Student: Which surface does this nanobody cover? Its target is a four helix bundle protein from unclassified Chitinophagaceae.

Target: MNDNKPYQSFTELTVWQVARALKNEVYELAKRLPADERFRLADQLIRASRSICANIAEGHGRYTYKEQSHFCIQARGSLSEVQNHLIDVMDCKYLSKEEISSIESKVDDTGKLLNGYITFLRNNINNKE

Starting nanobody: QVQLQESGGGLVQAGGSLRLSCAASGRTSSIQVVGWFRQAPGKEREFVAAIILSISFTKYVDSVKGRFTISRDNSKNTVYLEMNSLKPEDTAVYYCGALTNPFVNIEREENYDYWGQGTQVTVSS

Modelled complex:
């Protein structure tokens, strides 16, 4: 099915659009952390969140559903890293639960979309073979 | 072949509530996404809300967030749009659409494979 469709950019994927919104909000949060964290927690947050989008985009550029699924699983791993770092933000009392609630909502939405996308790709691996 | 039928539209005062239904028949097992769109006179059909059925992921246009809720019944053959705190600008014909391929942008009407005939919602001052 995908082999017979016109090319659609990764920017058309809902999962990428939601991940992009998350990445942008994480970037703004990271700028609010203390200067001591610039090359520590802030850097880790920025890198992990950017990796979500990058992996979705790279998977979309791959030929097979198997390869696409592999990169989406990597993106899910990077999402877990963002979740962990947000816990660190709260444990350090840099920001309150209320201050990060929007980011947490986007983490949840991104996770649901990645899980659904991975399931769809895995189901279609057998159909493409 | 999938057939979609909207119902539940009508006339309501501003601040009121309506629940729209989208009943699917035919090859309903192929449906992955159900979306609600609306079209006011002289305007293009615009995205309102959508649900990815397998994971219950929902998305809304910003103007309806907190007021509208998309949901499904246990049968998976009917999707609802519960509309609360209705405003005159919500007046439109509401259409439900179905997608069989969830890999596309679910907010884009051109990606939807099947459409209902629409149900009118009119919100008076």
């Amino acid at each position: 099915m995908n082999d017979n469709k016109p090319y659609q950019s990764f920017t058309e994927l809902t999962v990428w659009q939601v991940a992009r919104a998350l990445k942008n909000e994480v970037y703004e949060l990271a700028k609010r952390l203390p200067a001591d964290e610039r090359f520590r927690l802030a850097d880790q947050l920025i890198r992990a969140s950017r990796s979500i989008c990058a992996n979705i985009a790279e998977g979309h550029g791959r030929y097979t559903y198997k390869e696409q699924s592999h990169f989406c699983i990597q993106a899910r791993g990077s999402l877990s890293e963002v979740q962990n770092h947000l816990i660190d933000v709260m444990d350090c009392k840099y920001l309150s639960k209320e201050e990060i609630s929007s980011i947490e909502s986007k983490v949840d939405d991104t996770g649901k979309l990645l899980n659904g996308y991975i399931t769809f790709l895995r189901n279609n691996i057998n159909n493409k073979e | 072949q999938v057939q979609l039928q909207e119902s539940g539209g009508g006339l309501v005062q501003a601040g009121g509530s309506l629940r729209l239904s989208c009943a699917a028949s035919g090859r309903t097992s192929s449906i992955q996404v159900v979306g609600w769109f609306r079209q006011a006179p002289g305007k293009e059909r615009e995205f309102v809300a959508a649900i990815i059925l397998s994971i219950s992921f929902t998305k809304y246009v910003d103007s309806v967030k907190g007021r509208f809720t998309i949901s499904r019944d246990n049968s998976k053959n009917t999707v609802y749009l519960e509309m609360n705190s209705l405003k005159p600008e919500d007046t439109a014909v509401y259409y439900c659409g179905a997608l069989t391929n969830p890999f596309v942008n679910i907010e884009r009407e051109e990606n939807y494979d099947y459409w209902g005939q629409g149900t009118q919602v009119t919100v008076s001052s």

Tutor: A mostly helical patch. The binder's CDR2 residues I52, I55 and F57 lie against target D109, K112 and L113, while CDR3 reaches target E12, T14, Y117 and F120. Numbering is sequential along each chain, with no antibody scheme. All structures and outcomes here are computed, not measured.

Student: After I55F+N101T+I106R, does the binder attach better?

Tutor: No, it is predicted to attach far less well, with no reliable pose. Originally, I55 rests on target K112 and L113, N101 grazes target F120, and I106 makes a backbone hydrogen bond to target T14. No single replacement can be blamed.

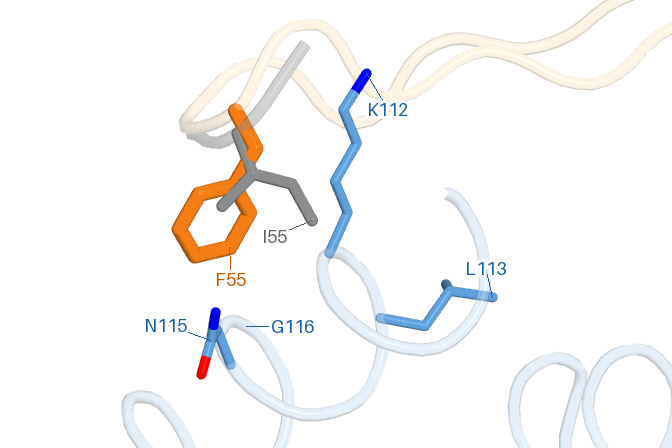
I55F overlaid on the earlier pose near target K112 and L113, with the old side chain gray, the new one orange and target residues blue. Each close-up shows one of several predicted models, with close polar atoms joined by dashes; the text goes by what most predictions agree on, which may be fewer bonds.

Student: Should V104R go into affinity maturation?

Tutor: Yes, it is predicted to boost binding, and it is carried forward. This CDR3 valine only skims the target. Arginine forms a salt bridge with target D3, lies against K5 and hydrogen bonds to the backbone of K5 and P6. Its length and charge probably suit this polar stretch. Binder N101 also gains a hydrogen bond to target D3.

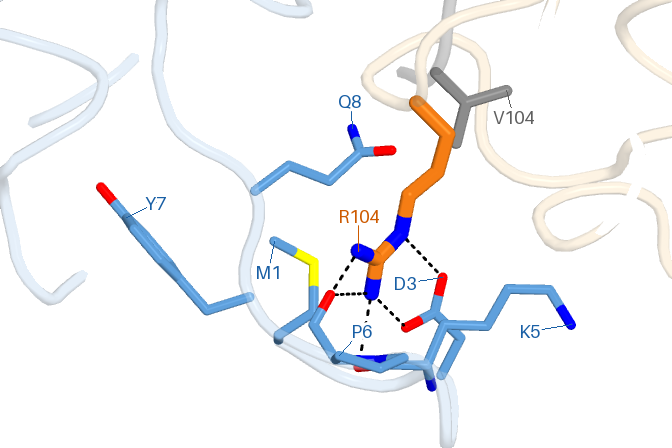
V104R with target D3, K5 and P6.

Student: Is N101K a gain or a loss?

Tutor: A large predicted loss. Asparagine hydrogen bonds to target D3, whereas the lysine variant has no dependable pose. Lysine might seem suited to an aspartate, and the contacts leave the loss unexplained.

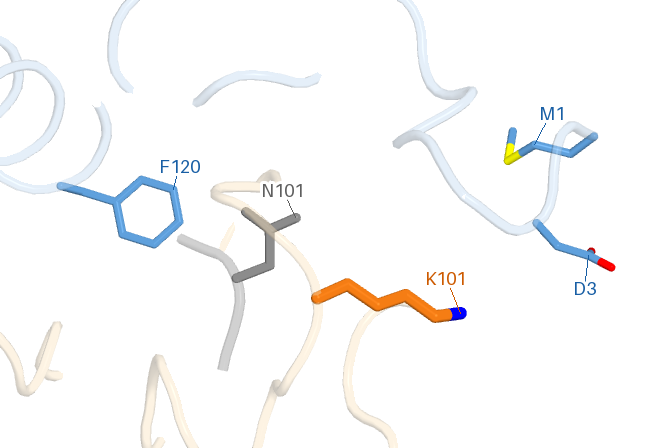
N101K with target M1, D3 and F120.

Student: Does F57S+P102R+R104G improve attachment?

Tutor: No, modelled attachment is far weaker, and placement is uncertain. Beforehand, F57 covers target T14, V18, D109 and L113, P102 meets target F120, and R104 pairs with target D3. Removing both an aromatic ring and a salt bridge plausibly contributes.

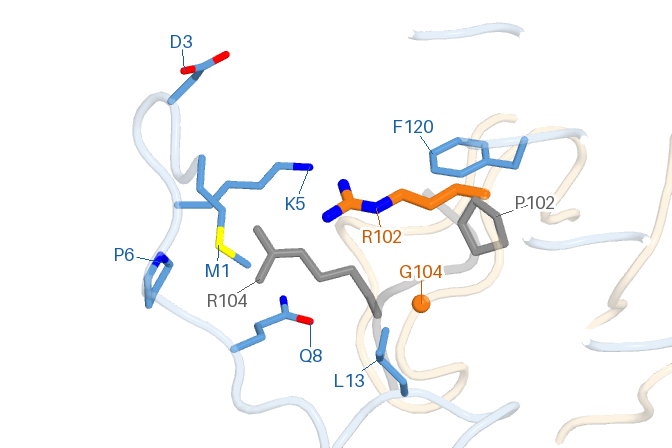
R104G and P102R with target D3, K5 and F120.

Student: Is N101R+N111Y worth taking forward?

Tutor: No, it is expected to undermine binding. R101 turns a hydrogen bond with target D3 into a salt bridge, but Y111 gives up asparagine's hydrogen bond to target Q8, and binder R104 loses its hold on target K5. The new charge pair apparently cannot compensate.

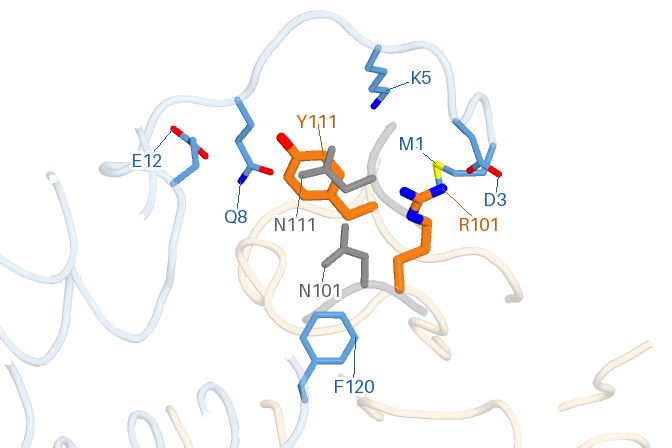
N111Y and N101R with target D3, K5 and Q8.

Student: Does F57D+F103H+N111Q help or hurt?

Tutor: It hurts predicted binding badly, leaving no trustworthy pose. In the best design so far, F103 nestles against target Y117, F120 and L121, and N111 hydrogen bonds to target Q8. Making both phenylalanines polar probably sacrifices hydrophobic contact, and D57 might repel target D109.

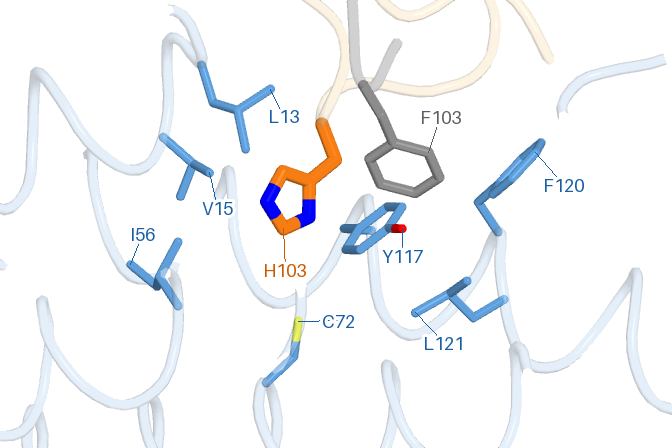
F103H with target Y117, F120 and L121.

Student: With V33I+E109P, does the binder attach better?

Tutor: Yes, it is predicted to, and both replacements stay. Neither binder position, 33 in CDR1 or 109 in CDR3, steadily touches the target before or after, but F103 gains contact with target L13. The pair may act indirectly by shaping the loops.

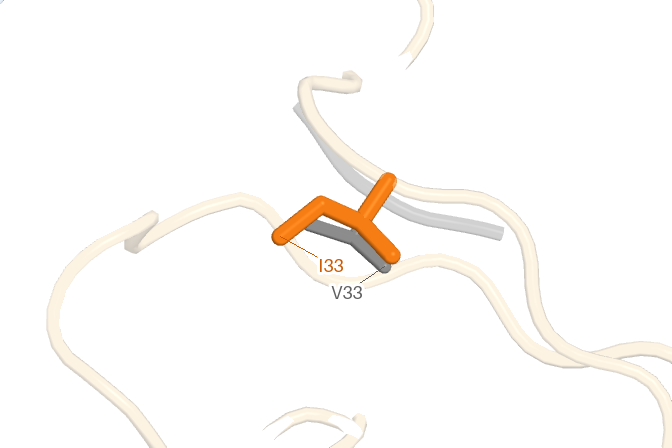
V33I, with no target residue close enough to draw.

Student: Should N101H+E110W+N111D enter the maturation round?

Tutor: No, computed binding falls sharply, and no convincing pose emerges. By now N101 has no steady contact, E110 brushes target K5, and N111 hydrogen bonds to target Q8. These modest contacts do not identify the cause.

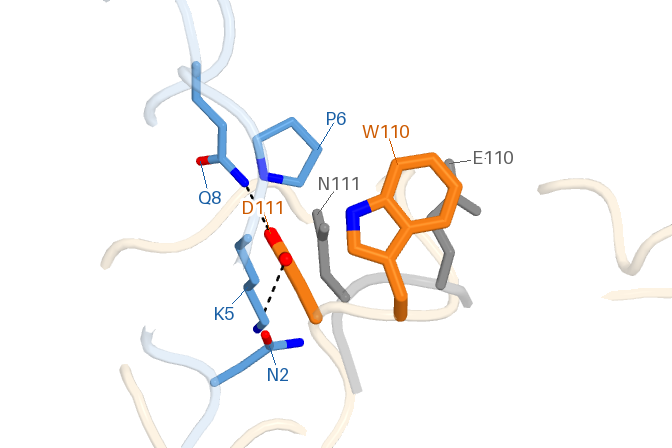
N111D and E110W with target K5 and Q8.

Student: Is I55F+N105S a gain or a loss?

Tutor: A predicted loss. F55 touches target K112 and L113 as isoleucine does, while S105 trades a hydrogen bond with target E12 for a backbone one to Q8. Despite new contacts elsewhere, binder F57 loses target L113 and binder F103 loses target L13, which may explain the decline.

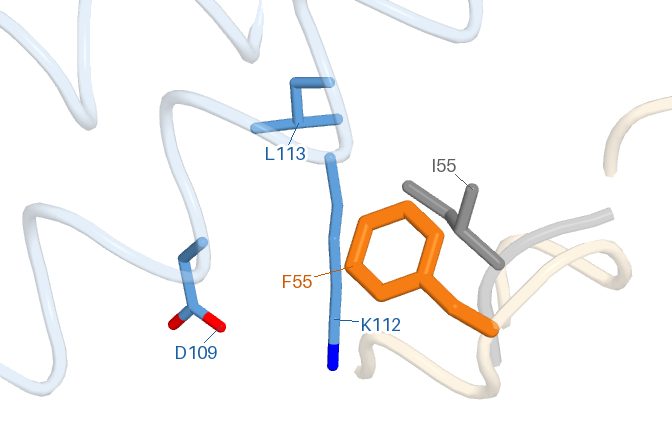
I55F with target D109, K112 and L113.

Student: Does P102R alone make it attach better?

Tutor: No, it is modelled to attach less well. Proline's contact with target F120 gives way to a backbone hydrogen bond to T14 as the binder shifts. Other backbone bonds form, but binder F57 leaves target T14, D109 and L113, perhaps costing more than they return.

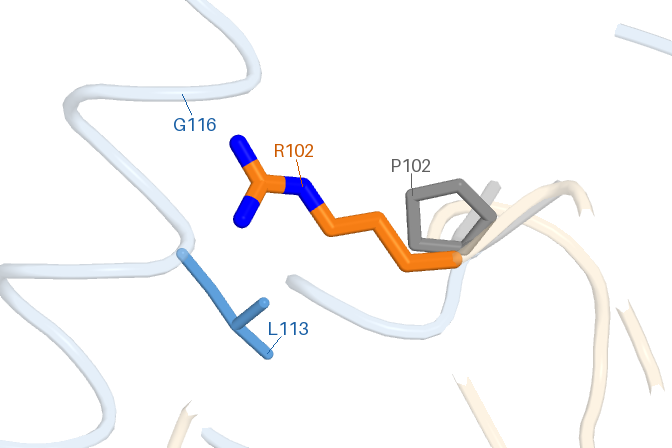
P102R near target L113 and G116, with the old binder laid onto the new pose.

Student: Does F57Y+F103P+N105L belong in affinity maturation?

Tutor: No, it is expected to undermine binding severely, and its pose is unresolved. Proline removes the aromatic ring lying against target L13, Y117, F120 and L121, leucine cannot reproduce N105's side-chain hydrogen bonding to target E12, and tyrosine adds a hydroxyl to a packed ring. Any could contribute.

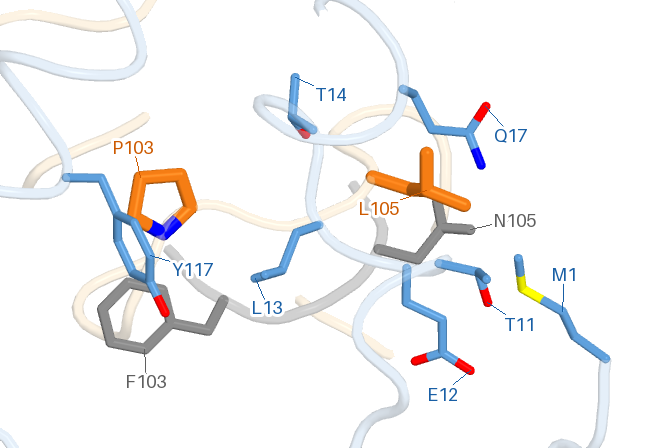
F103P and N105L with target E12, L13 and Y117.

Student: Which way does T100G+R104S+I106T move binding?

Tutor: Toward a large predicted loss. Positions 100 and 106 make little contact either way, but the short S104 lacks arginine's hydrogen bonds to the target backbone at K5 and P6. The binder shifts, with I52 and I55 gaining contacts while F57 and F103 lose some.

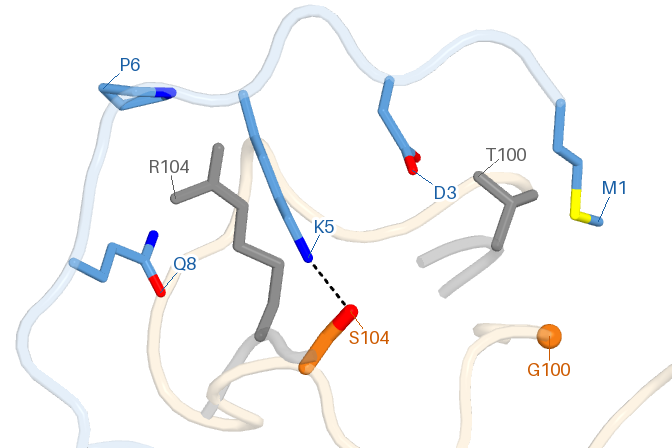
R104S and T100G with target D3, K5 and P6.

Student: After I106M, is attachment better?

Tutor: No, it is predicted to be about as before, so the best design so far stands. Both side chains merely graze target T14. Binder R108 gains contact with target E12, while binder F57 loses target V18.

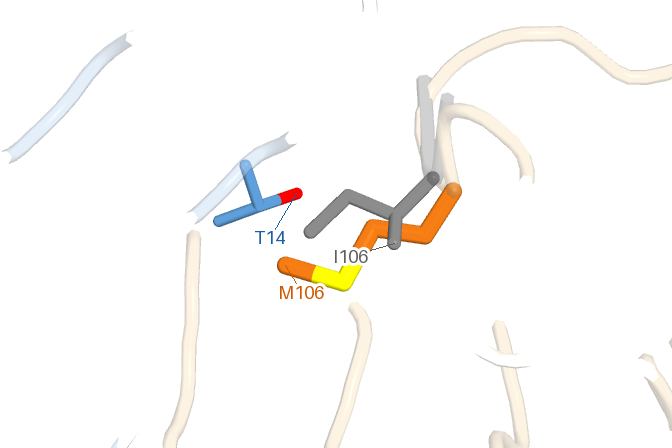
I106M with target T14.

Student: Should N101K+R104K+N105R go forward?

Tutor: No, modelled binding is far worse, with no credible pose. It replaces R104, which bonds to the target backbone, and N105, which bonds to target E12. N101K is already damaging alone in an earlier design, so the others' share is unclear.

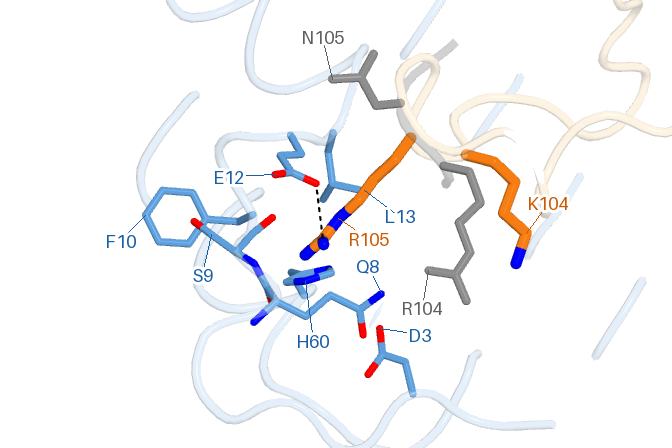
N105R and R104K with target D3, Q8 and E12.

Student: Is L99M+T100V+I106M a gain or a loss?

Tutor: A predicted gain, and all three are kept. M99 and V100 make no steady contact, but M106 now settles against target T14. The pose shifts: binder I52 reaches target T14 and I55 adds target V18 and D109, while F57 leaves target T14, D109 and L113. Since I106M alone changes little, the gain seems to need at least one of its companions, perhaps to reshape CDR3.

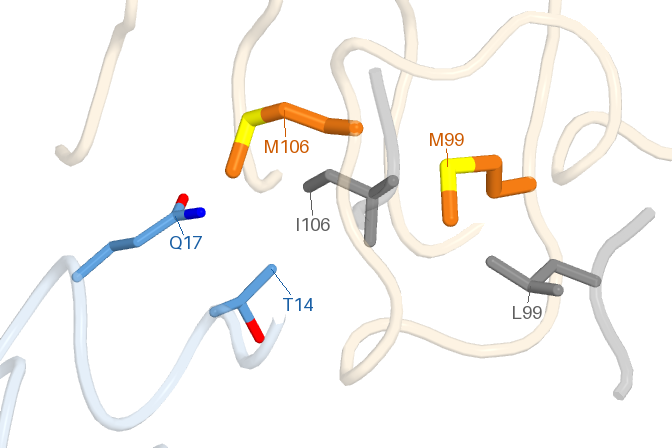
I106M and L99M with target T14 and Q17.

Student: Does F103I+R104V attach better?

Tutor: No, far less well in the prediction. F103 now spans target L113, G116, Y117 and F120 and bonds backbone to backbone with T14, whereas the smaller isoleucine keeps only Y117 and F120. V104 replaces a barely engaged arginine and gains a backbone bond to target T14, but binder P102 and N105 lose their backbone bonds.

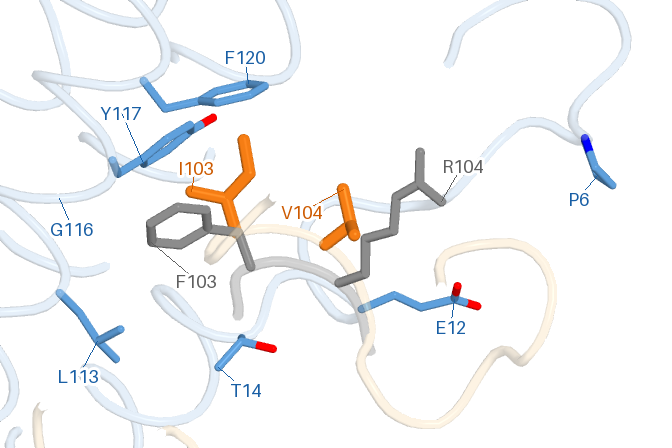
F103I and R104V with target T14, Y117 and F120.

Student: Should I55Y+F103L+R104L go into maturation?

Tutor: No, it is expected to weaken binding greatly. In a shifted pose, Y55 reaches target N115 and G116 but abandons V18, D109 and L113. L103 picks up target Y65 but loses L113, G116 and the T14 bond, and L104 only brushes target Q8. Shape seems to matter here as well as hydrophobicity.

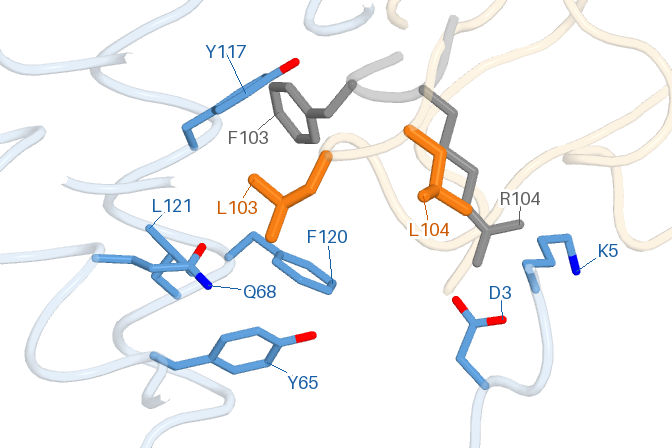
F103L and R104L with target Y65, Y117 and F120.

Student: Which design is best overall?

Tutor: The one carrying V33I+L99M+T100V+V104R+I106M+E109P. It is predicted to bind far better than the start, with a confidently modelled interface.

Final nanobody: QVQLQESGGGLVQAGGSLRLSCAASGRTSSIQIVGWFRQAPGKEREFVAAIILSISFTKYVDSVKGRFTISRDNSKNTVYLEMNSLKPEDTAVYYCGAMVNPFRNMERPENYDYWGQGTQVTVSS

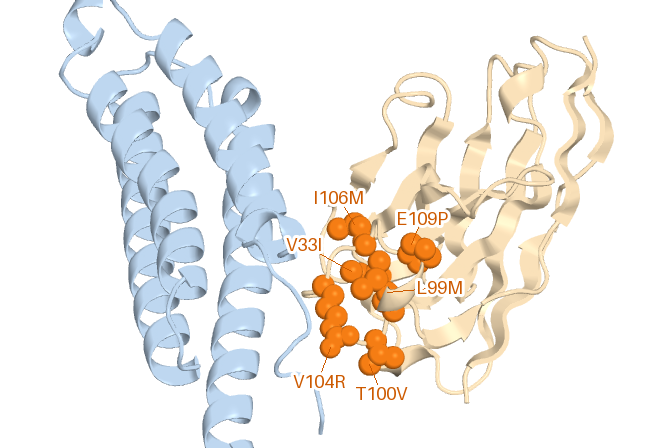
The final complex, with the target pale blue, the binder pale orange and the changed side chains as orange spheres.

Student: What does this target want from a binder?

Tutor: The predictions favor hydrophobic cover of its helices: aromatic F103 over target L113, G116, Y117 and F120, and branched I55 against target V18, D109, K112 and L113. Binder F57 adds contact with target V18, and I52 and M106 with target T14.

They also favor polar links alongside: backbone bonds from P102 and F103 to target T14, hydrogen bonds from N105 and a salt bridge from R108 to target E12, and a hydrogen bond from K59 to target Q17. Arginine at 104 helps when introduced, though its contacts fade in the final pose.

They disfavor lysine at 101 and arginine at 102, each tested alone. Every variant replacing I55, F57, F103, N105 or N111 also fares worse, but always with other replacements, so those warnings are less certain.